Engineer: The target is a YdhG-like domain-containing protein from Actinomycetes: MAATGLRGPRRREAIVSATQFDTVKEYLDSFPDDVAEVLRQVQDRIRAAAPGADEVISYGIPTMRLEGRNLVHFAGWRHHVSIYPVPDDVSSLEPEIDRYLAGRGTLKLPLSEPMPLELIEKVAHLLVAQNTR

The starting binder is a nanobody: QVQLVESGGGLVQAGGSLRLSCAASGATYSIGAITWFRQAPGKEREFVAAVNFIAETTTYLPSVKGRFTISRDNAKNTVYLQMSSLKPEDTAVYYCGGLRVTRDPDSGEYDYWGQGTQVTVSS

In silico complex, binder last:
Amino acid sequence: MAATGLRGPRRREAIVSATQFDTVKEYLDSFPDDVAEVLRQVQDRIRAAAPGADEVISYGIPTMRLEGRNLVHFAGWRHHVSIYPVPDDVSSLEPEIDRYLAGRGTLKLPLSEPMPLELIEKVAHLLVAQNTR
Amino acid sequence: QVQLVESGGGLVQAGGSLRLSCAASGATYSIGAITWFRQAPGKEREFVAAVNFIAETTTYLPSVKGRFTISRDNAKNTVYLQMSSLKPEDTAVYYCGGLRVTRDPDSGEYDYWGQGTQVTVSS
Repeated sequence: MAATGLRGPRRREAIVSATQFDTVKEYLDSFPDDVAEVLRQVQDRIRAAAPGADEVISYGIPTMRLEGRNLVHFAGWRHHVSIYPVPDDVSSLEPEIDRYLAGRGTLKLPLSEPMPLELIEKVAHLLVAQNTR
Repeated sequence: QVQLVESGGGLVQAGGSLRLSCAASGATYSIGAITWFRQAPGKEREFVAAVNFIAETTTYLPSVKGRFTISRDNAKNTVYLQMSSLKPEDTAVYYCGGLRVTRDPDSGEYDYWGQGTQVTVSS
């Protein structure tokens, strides 16, 4: 019986994040319309790179999860979009990616500029490849 | 690939303060969160506080909220737990745990653990 391995519900402990949103849709809908539209474009490109992955809230933000592994996370902020983590090897994306590397394994993509959706898709492909061996 | 080392524990009187450190080394860019846990003799390990590097948030066990502050120094790859207004019930071994970004943080499984540091609060 599934109940015999009882650990308390993960939400009760809220150990890493105090998650406000249960779904990616709820998360995206919480932004102003113009930011939400950019985030949906980002979502679409990441989704294209990870067919079959679940879209969940993990670490409090939208996450693509495949076979129990979190592959790529993205978040909206007031002035940028972030993608986490940066792939281990980005040499194929240089020099374009260099201006978006923000330290601590984060890509920071300003909302004041056209969103580099093709680059985002390439990043997502690298993250899927490095995590599905 | 990542090592975590706690320090800063000790004996302190009730009402006192301590600052714990969790120093990380190795491939630290792959860590999505660092969490402090504590375990008193005969009790289960208990969540205390976490820093979520991805969402840039912090969370706390309700009974320590307002008394404990988790913070980070990214240049030193160190997370701190500042403990104030300590009570005898805070007595425990304190552990830091690390989660890789690929781990579901709600799974209850941690990728890295330190060896722990003892905190003893006397009345």

Where does it sit?

Analyst: Against target loops around I15, V16, Y59 and R104, and strands carrying R65, N70, H73 and Y84. Numbering is sequential along each chain, with no antibody scheme, and residues are the binder's unless marked as target. Every structure and outcome here is computed, and none is confirmed by experiment.

Engineer: Does T28I+Y29R+G32A, in CDR1, make it stick better?

Analyst: Yes, predicted binding improves, and this becomes the incumbent. A32 adds a methyl that rests on target Y59, which glycine only grazed, and L99 now meets that ring too. R29 lies against target G105, while position 28 stays peripheral. Tighter packing around the tyrosine may explain the gain, but no substitution is isolated.

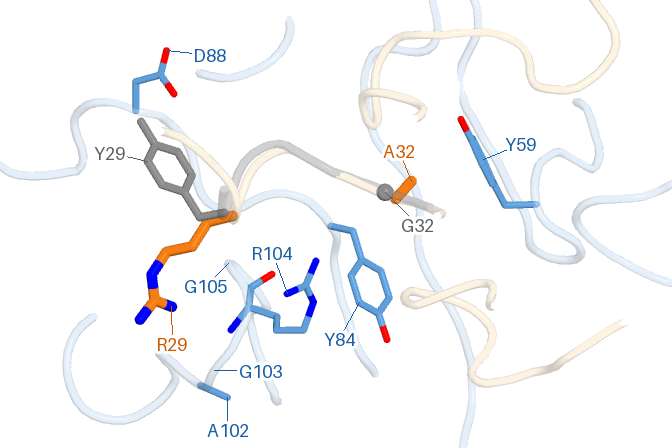
Y29R and G32A near target Y59, R104 and G105, with old side chains gray, new ones orange and target residues blue. Here and below, any dashes link polar atoms that lie close in one sampled model; the discussion ignores those that don't recur across predictions.

Engineer: Is R29Q+L99G+Y112F worth it?

Analyst: Probably not; predicted binding falls sharply, with no reliable pose. Y112 had no stable contact, but R29 touched target G105, and glycine at 99 removes a side chain from target Y59, plausibly leaving a gap.

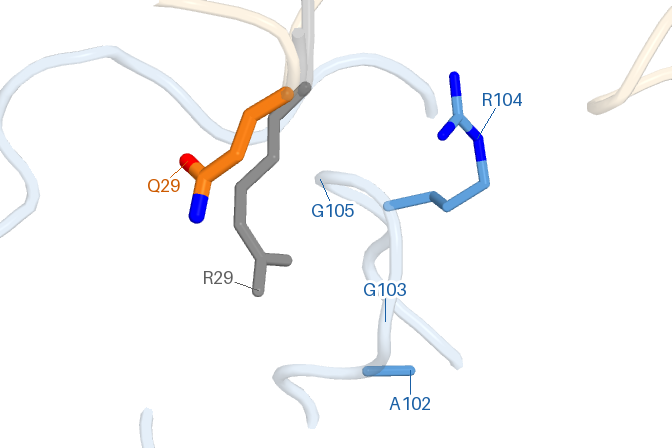
R29Q near target R104 and G105, overlaid on the earlier pose.

Engineer: Is I28T+A32G+L99I an upgrade or a downgrade?

Analyst: A predicted downgrade. Position 28 remains marginal, while G32 and I99 only brush target Y59, and R103 loses its backbone hydrogen bond to it. Looser packing there is the likely cost.

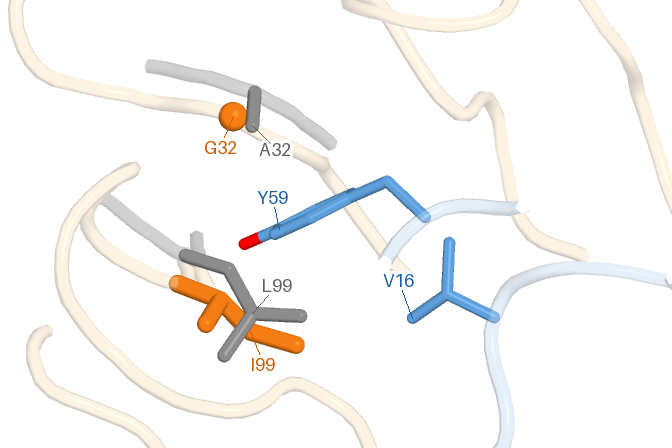
L99I and A32G beside target V16 and Y59.

Engineer: Does I31V+A32G+G108A strengthen binding?

Analyst: No, it is predicted to be much weaker. The backbone hydrogen bond at 31 moves from target R104 to target Y84, and A108 skims target R7 and G8. Both 32 and L99 lose their packing on target Y59, again suggesting that the methyl matters.

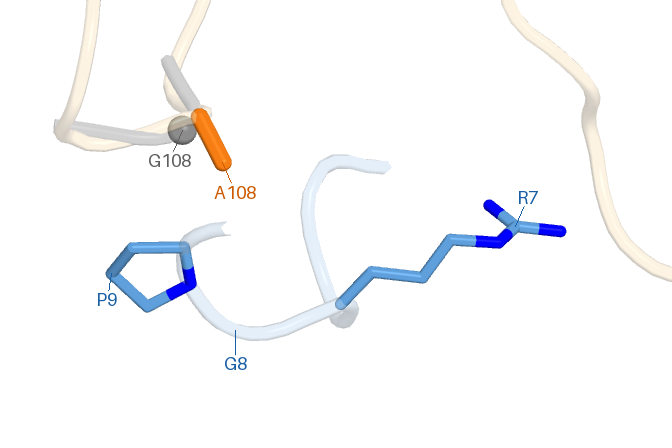
G108A near target R7, G8 and P9.

Engineer: Is A33Y+I54W+V101N worth making?

Analyst: Probably not; binding is expected to fall. W54 keeps isoleucine's partners, N101 adds hydrogen bonds to target N70 and H73, and Y33 trades target V16 for target Y59. Despite new contacts elsewhere, F47 leaves target I15 and N52 stops packing on target V16 and Y59. The larger rings may disturb the fit.

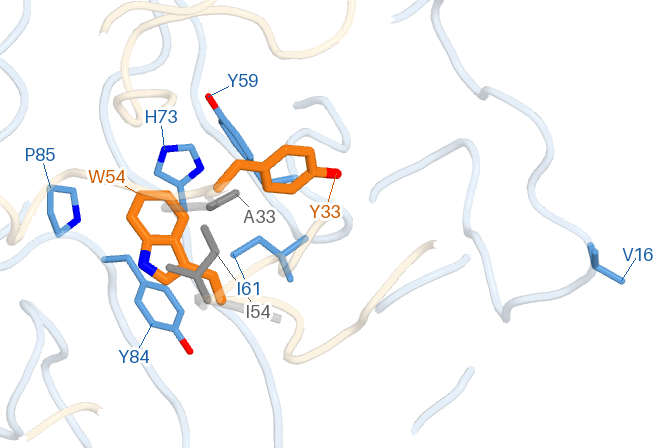
I54W and A33Y among target V16, Y59, I61, H73 and Y84.

Engineer: R29D+G108L+Y110T: upgrade or downgrade?

Analyst: A large predicted downgrade, in a different pose. D29 loses the contact with target G105, T110 gives up a light touch on target I15 and V16, and L108 just reaches target R104. With the binder repositioned, individual effects are unclear.

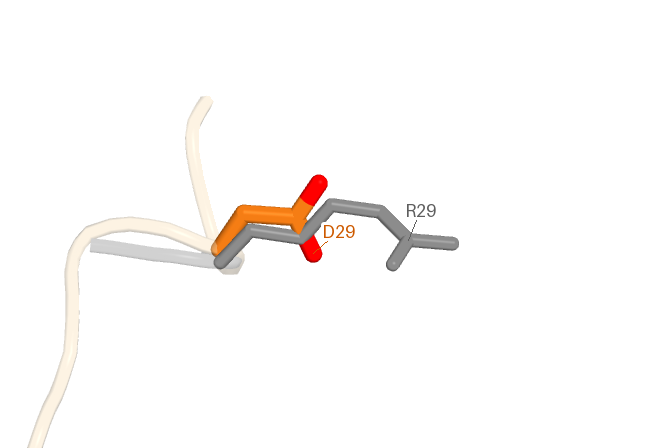
R29D, with the old binder overlaid on the new pose and no target residue close enough to draw.

Engineer: Does R29Y alone improve binding?

Analyst: No, modelled binding worsens. Tyrosine leans on target R104 instead of target G105 and makes a backbone hydrogen bond to target Y84. N74 gains contact with target R104, but F53 loses it, and N52 slips off target V16. Arginine is favored in this background, though the contacts don't clearly say why.

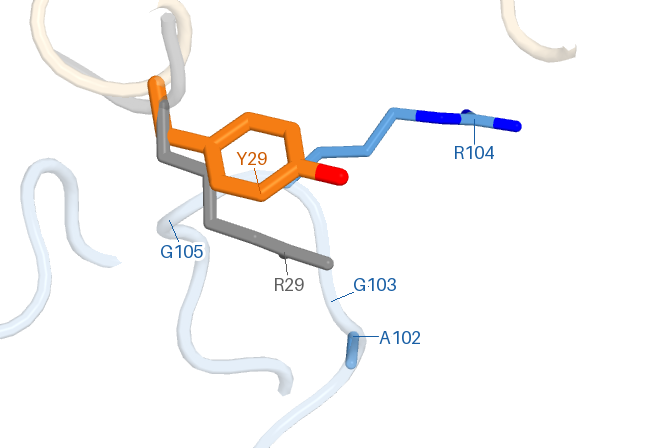
R29Y beside target R104 and G105.

Engineer: Is D104R+S107T+Y110R worthwhile?

Analyst: Probably not; a steep loss is predicted, and the pose shifts. D104 in CDR3 formed a salt bridge with target R65, so arginine puts two positive charges together, a likely penalty. Positions 107 and 110 make little or no contact either way.

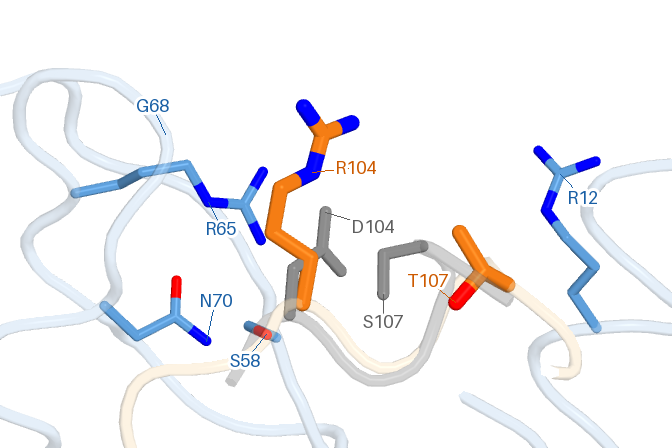
D104R and S107T near target R65, G68 and N70.

Engineer: Which way does R100I+T102V+D104P go?

Analyst: Far down in the prediction, without a credible pose. R100 and T102 made backbone hydrogen bonds to target Y59 and N70, respectively. Proline removes the charge facing target R65 and constrains the backbone, so CDR3 may no longer present those bonds.

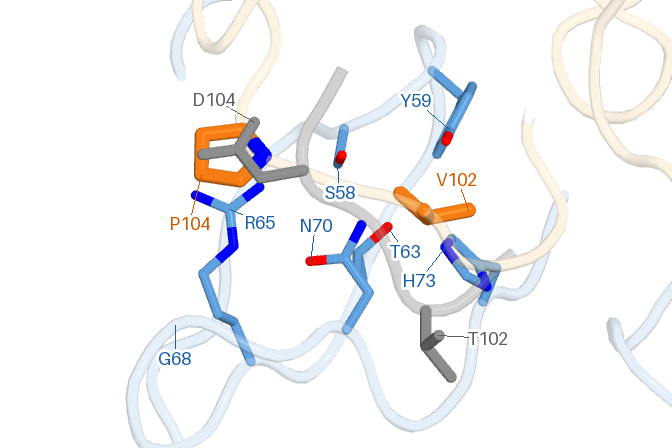
T102V and D104P near target R65 and N70, overlaid on the earlier pose.

Engineer: Does I31E+P105V+D111W bind more tightly?

Analyst: No, predicted binding is far worse, and the placement is uncertain. I31 made a backbone hydrogen bond to target R104, P105 sat against target V16 and Y59, and D111 had no lasting contact. Losing proline's rigidity or adding charge at 31 could each unsettle a loop.

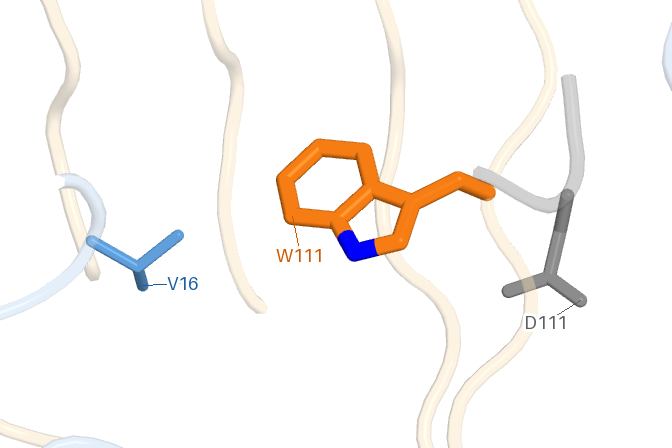
D111W near target V16, overlaid on the earlier pose.

Engineer: Is V101I+D106S+D111N worth trying?

Analyst: Probably not; the predicted drop is large, with no dependable pose. Only V101 had steady contacts, against target H73 and P85. Isoleucine might crowd that spot, or the aspartates might support the loop; the contacts cannot decide.

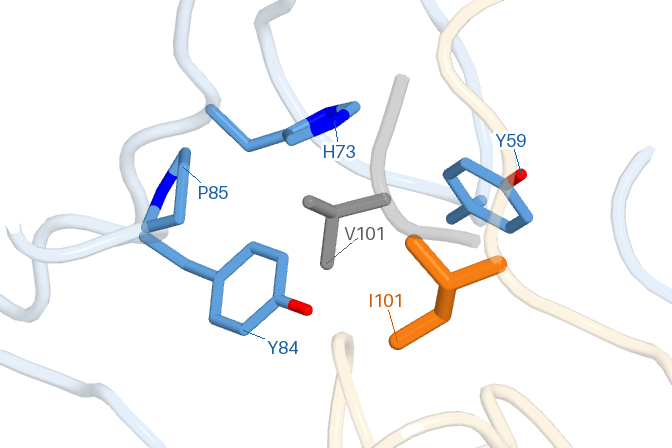
V101I beside target H73, Y84 and P85.

Engineer: Is N52Y, in CDR2, an upgrade or a downgrade?

Analyst: A large computed downgrade. Asparagine hydrogen-bonds to the backbone of target V16 and Y59, whereas tyrosine merely packs against the latter. The pose shifts, pulling A33, F47 and T59 out of their contacts with target I15 and V16. This spot appears to need a small polar group.

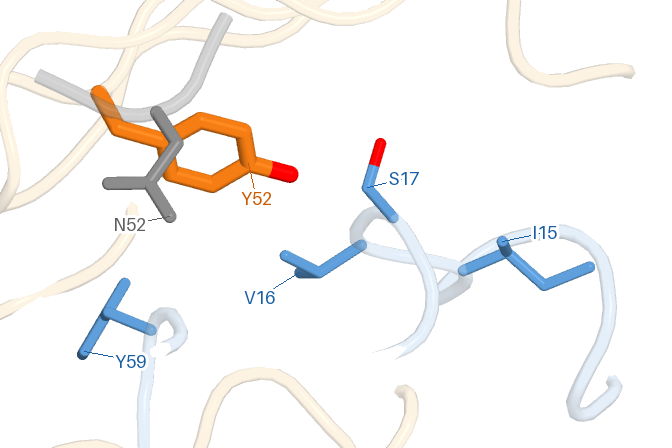
N52Y beside target I15, V16, S17 and Y59.

Engineer: Does R29Y+I54L+L99I help binding?

Analyst: Yes, it is predicted to, and becomes the incumbent. Y29 covers target R104 and G105, while I99 only grazes target Y59. L54 keeps isoleucine's contacts with target Y59, I61, H73 and Y84. Since R29Y alone lost and L99I weakens packing, leucine's shape at 54 is the likely benefit.

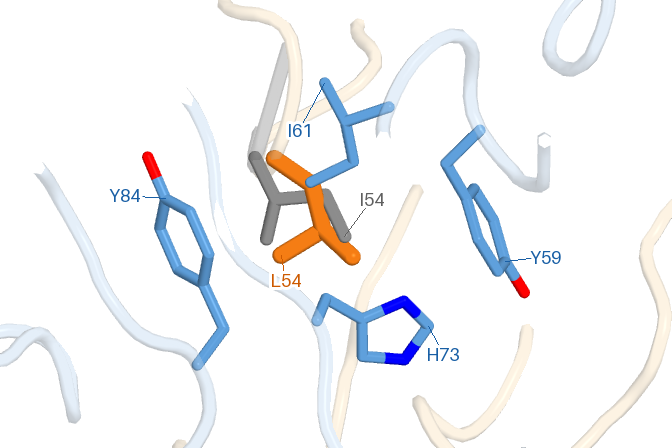
I54L among target Y59, I61, H73 and Y84.

Engineer: Is P105Y worth it?

Analyst: Probably not; binding is predicted to decline. Tyrosine still touches target Y59, as proline did, but the pose moves. Proline's compact, rigid ring may hold CDR3 in a better shape.

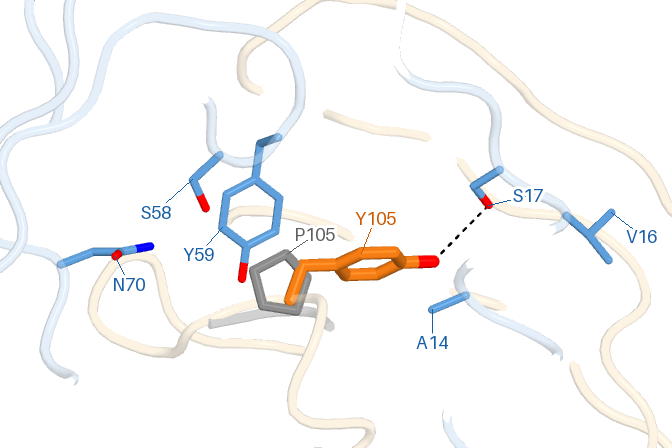
P105Y near target V16, Y59 and N70.

Engineer: A32G+L54I+I99L: up or down?

Analyst: Well down, as predicted by the model. G32 loses close packing on target Y59, I54 lacks the backbone hydrogen bond to target Y84, and L99 makes only glancing contact. Hydrogen bonds regained by I31 and T59 apparently do not compensate.

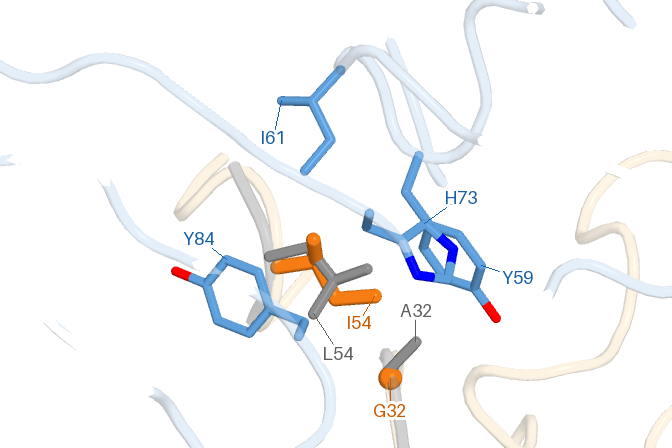
L54I and A32G beside target Y59, I61, H73 and Y84.

Engineer: Does I99L by itself tighten binding?

Analyst: Yes, predicted binding improves, making this the incumbent. Leucine, branching farther from the backbone, settles against target Y59 where isoleucine hardly reached. A33 joins it there, and T59 regains its hydrogen bond to the backbone of target I15, though Y29 leaves target G105. This points to A32G, L54I or both as the previous variant's problem.

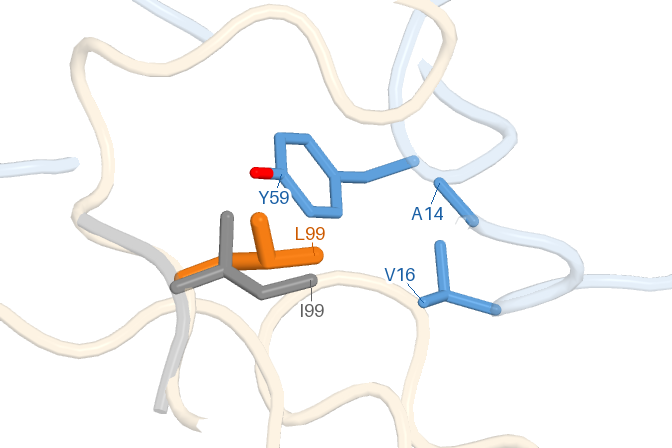
I99L near target A14, V16 and Y59.

Engineer: Is Y29S+A33I+T59Y worthwhile?

Analyst: Probably not; expected binding drops heavily, and no convincing pose emerges. Serine removes the ring lying on target R104, and isoleucine adds bulk beside target Y59. Tyrosine replaces the small threonine that hydrogen-bonded to target I15 and nestled against target S17 and A18. Any of these could contribute.

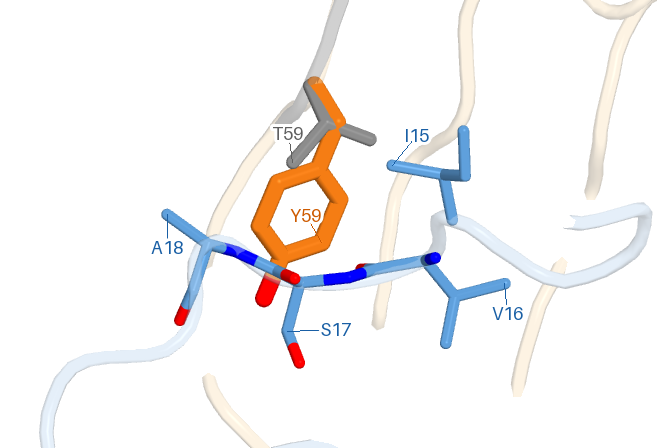
T59Y near target I15, S17 and A18, overlaid on the earlier pose.

Engineer: Is L99D+R103A+D104L an upgrade or a downgrade?

Analyst: A large predicted downgrade, with no trustworthy pose. Aspartate puts charge where leucine packed on target Y59, and L104 cannot form the salt bridge to target R65. Both plausibly cost binding. R103 bonded to target Y59 and N70 through backbone, so its side chain's role is less clear.

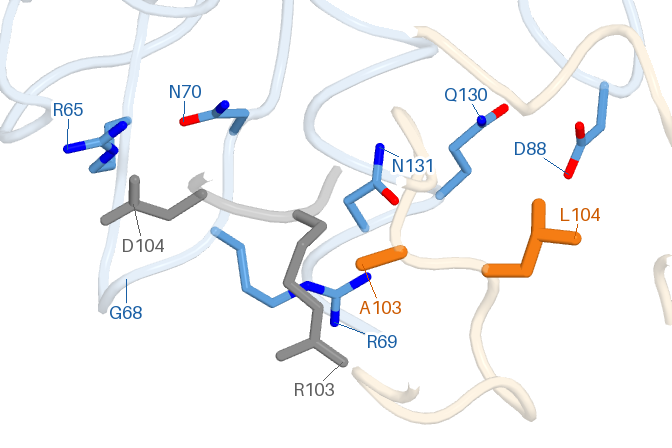
R103A and D104L near target R65 and N70, overlaid on the earlier pose.

Engineer: Which design comes out best?

Analyst: The incumbent from I99L, which is the start plus T28I+G32A+I54L: QVQLVESGGGLVQAGGSLRLSCAASGAIYSIAAITWFRQAPGKEREFVAAVNFLAETTTYLPSVKGRFTISRDNAKNTVYLQMSSLKPEDTAVYYCGGLRVTRDPDSGEYDYWGQGTQVTVSS

Its predicted binding is far better than the start's, with a confidently modelled interface. It differs from the losing R29Y variant only by I54L, which isolates leucine at 54 as a gain.

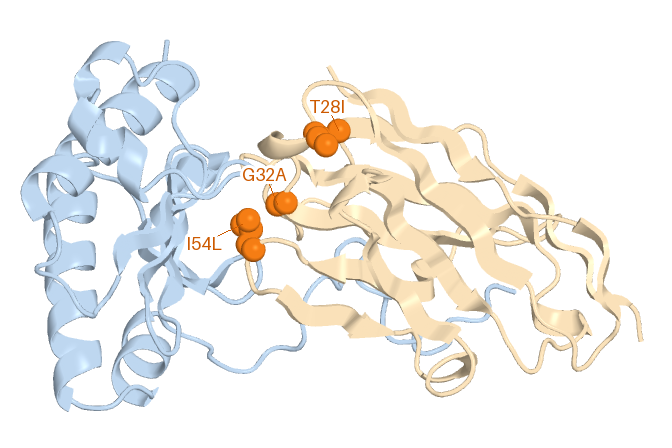
The final complex, target pale blue and binder pale orange, with side chains that differ from the start as orange spheres.

Engineer: What does this target want from a binder?

Analyst: The predictions favor close, modestly sized packing around target Y59. That means leucine over isoleucine at 99 and at 54, which also meets target I61, H73 and Y84, and proline at 105. Alanine at 32 looks preferable to glycine, although it never changes alone.

They also favor small polar side chains facing the target backbone: N52 for target V16 and Y59, and probably T59 for target I15. CDR3 positions 100 to 103 supply backbone hydrogen bonds, while D104 offers a negative charge to target R65. Position 29 accepts arginine or tyrosine near target R104 and G105, and I28 has no demonstrated benefit of its own.

Avoid tyrosine at 52 or 105. On evidence from combined substitutions only, also avoid bulk at 33, glycine or charge at 99, and losing the acid at 104.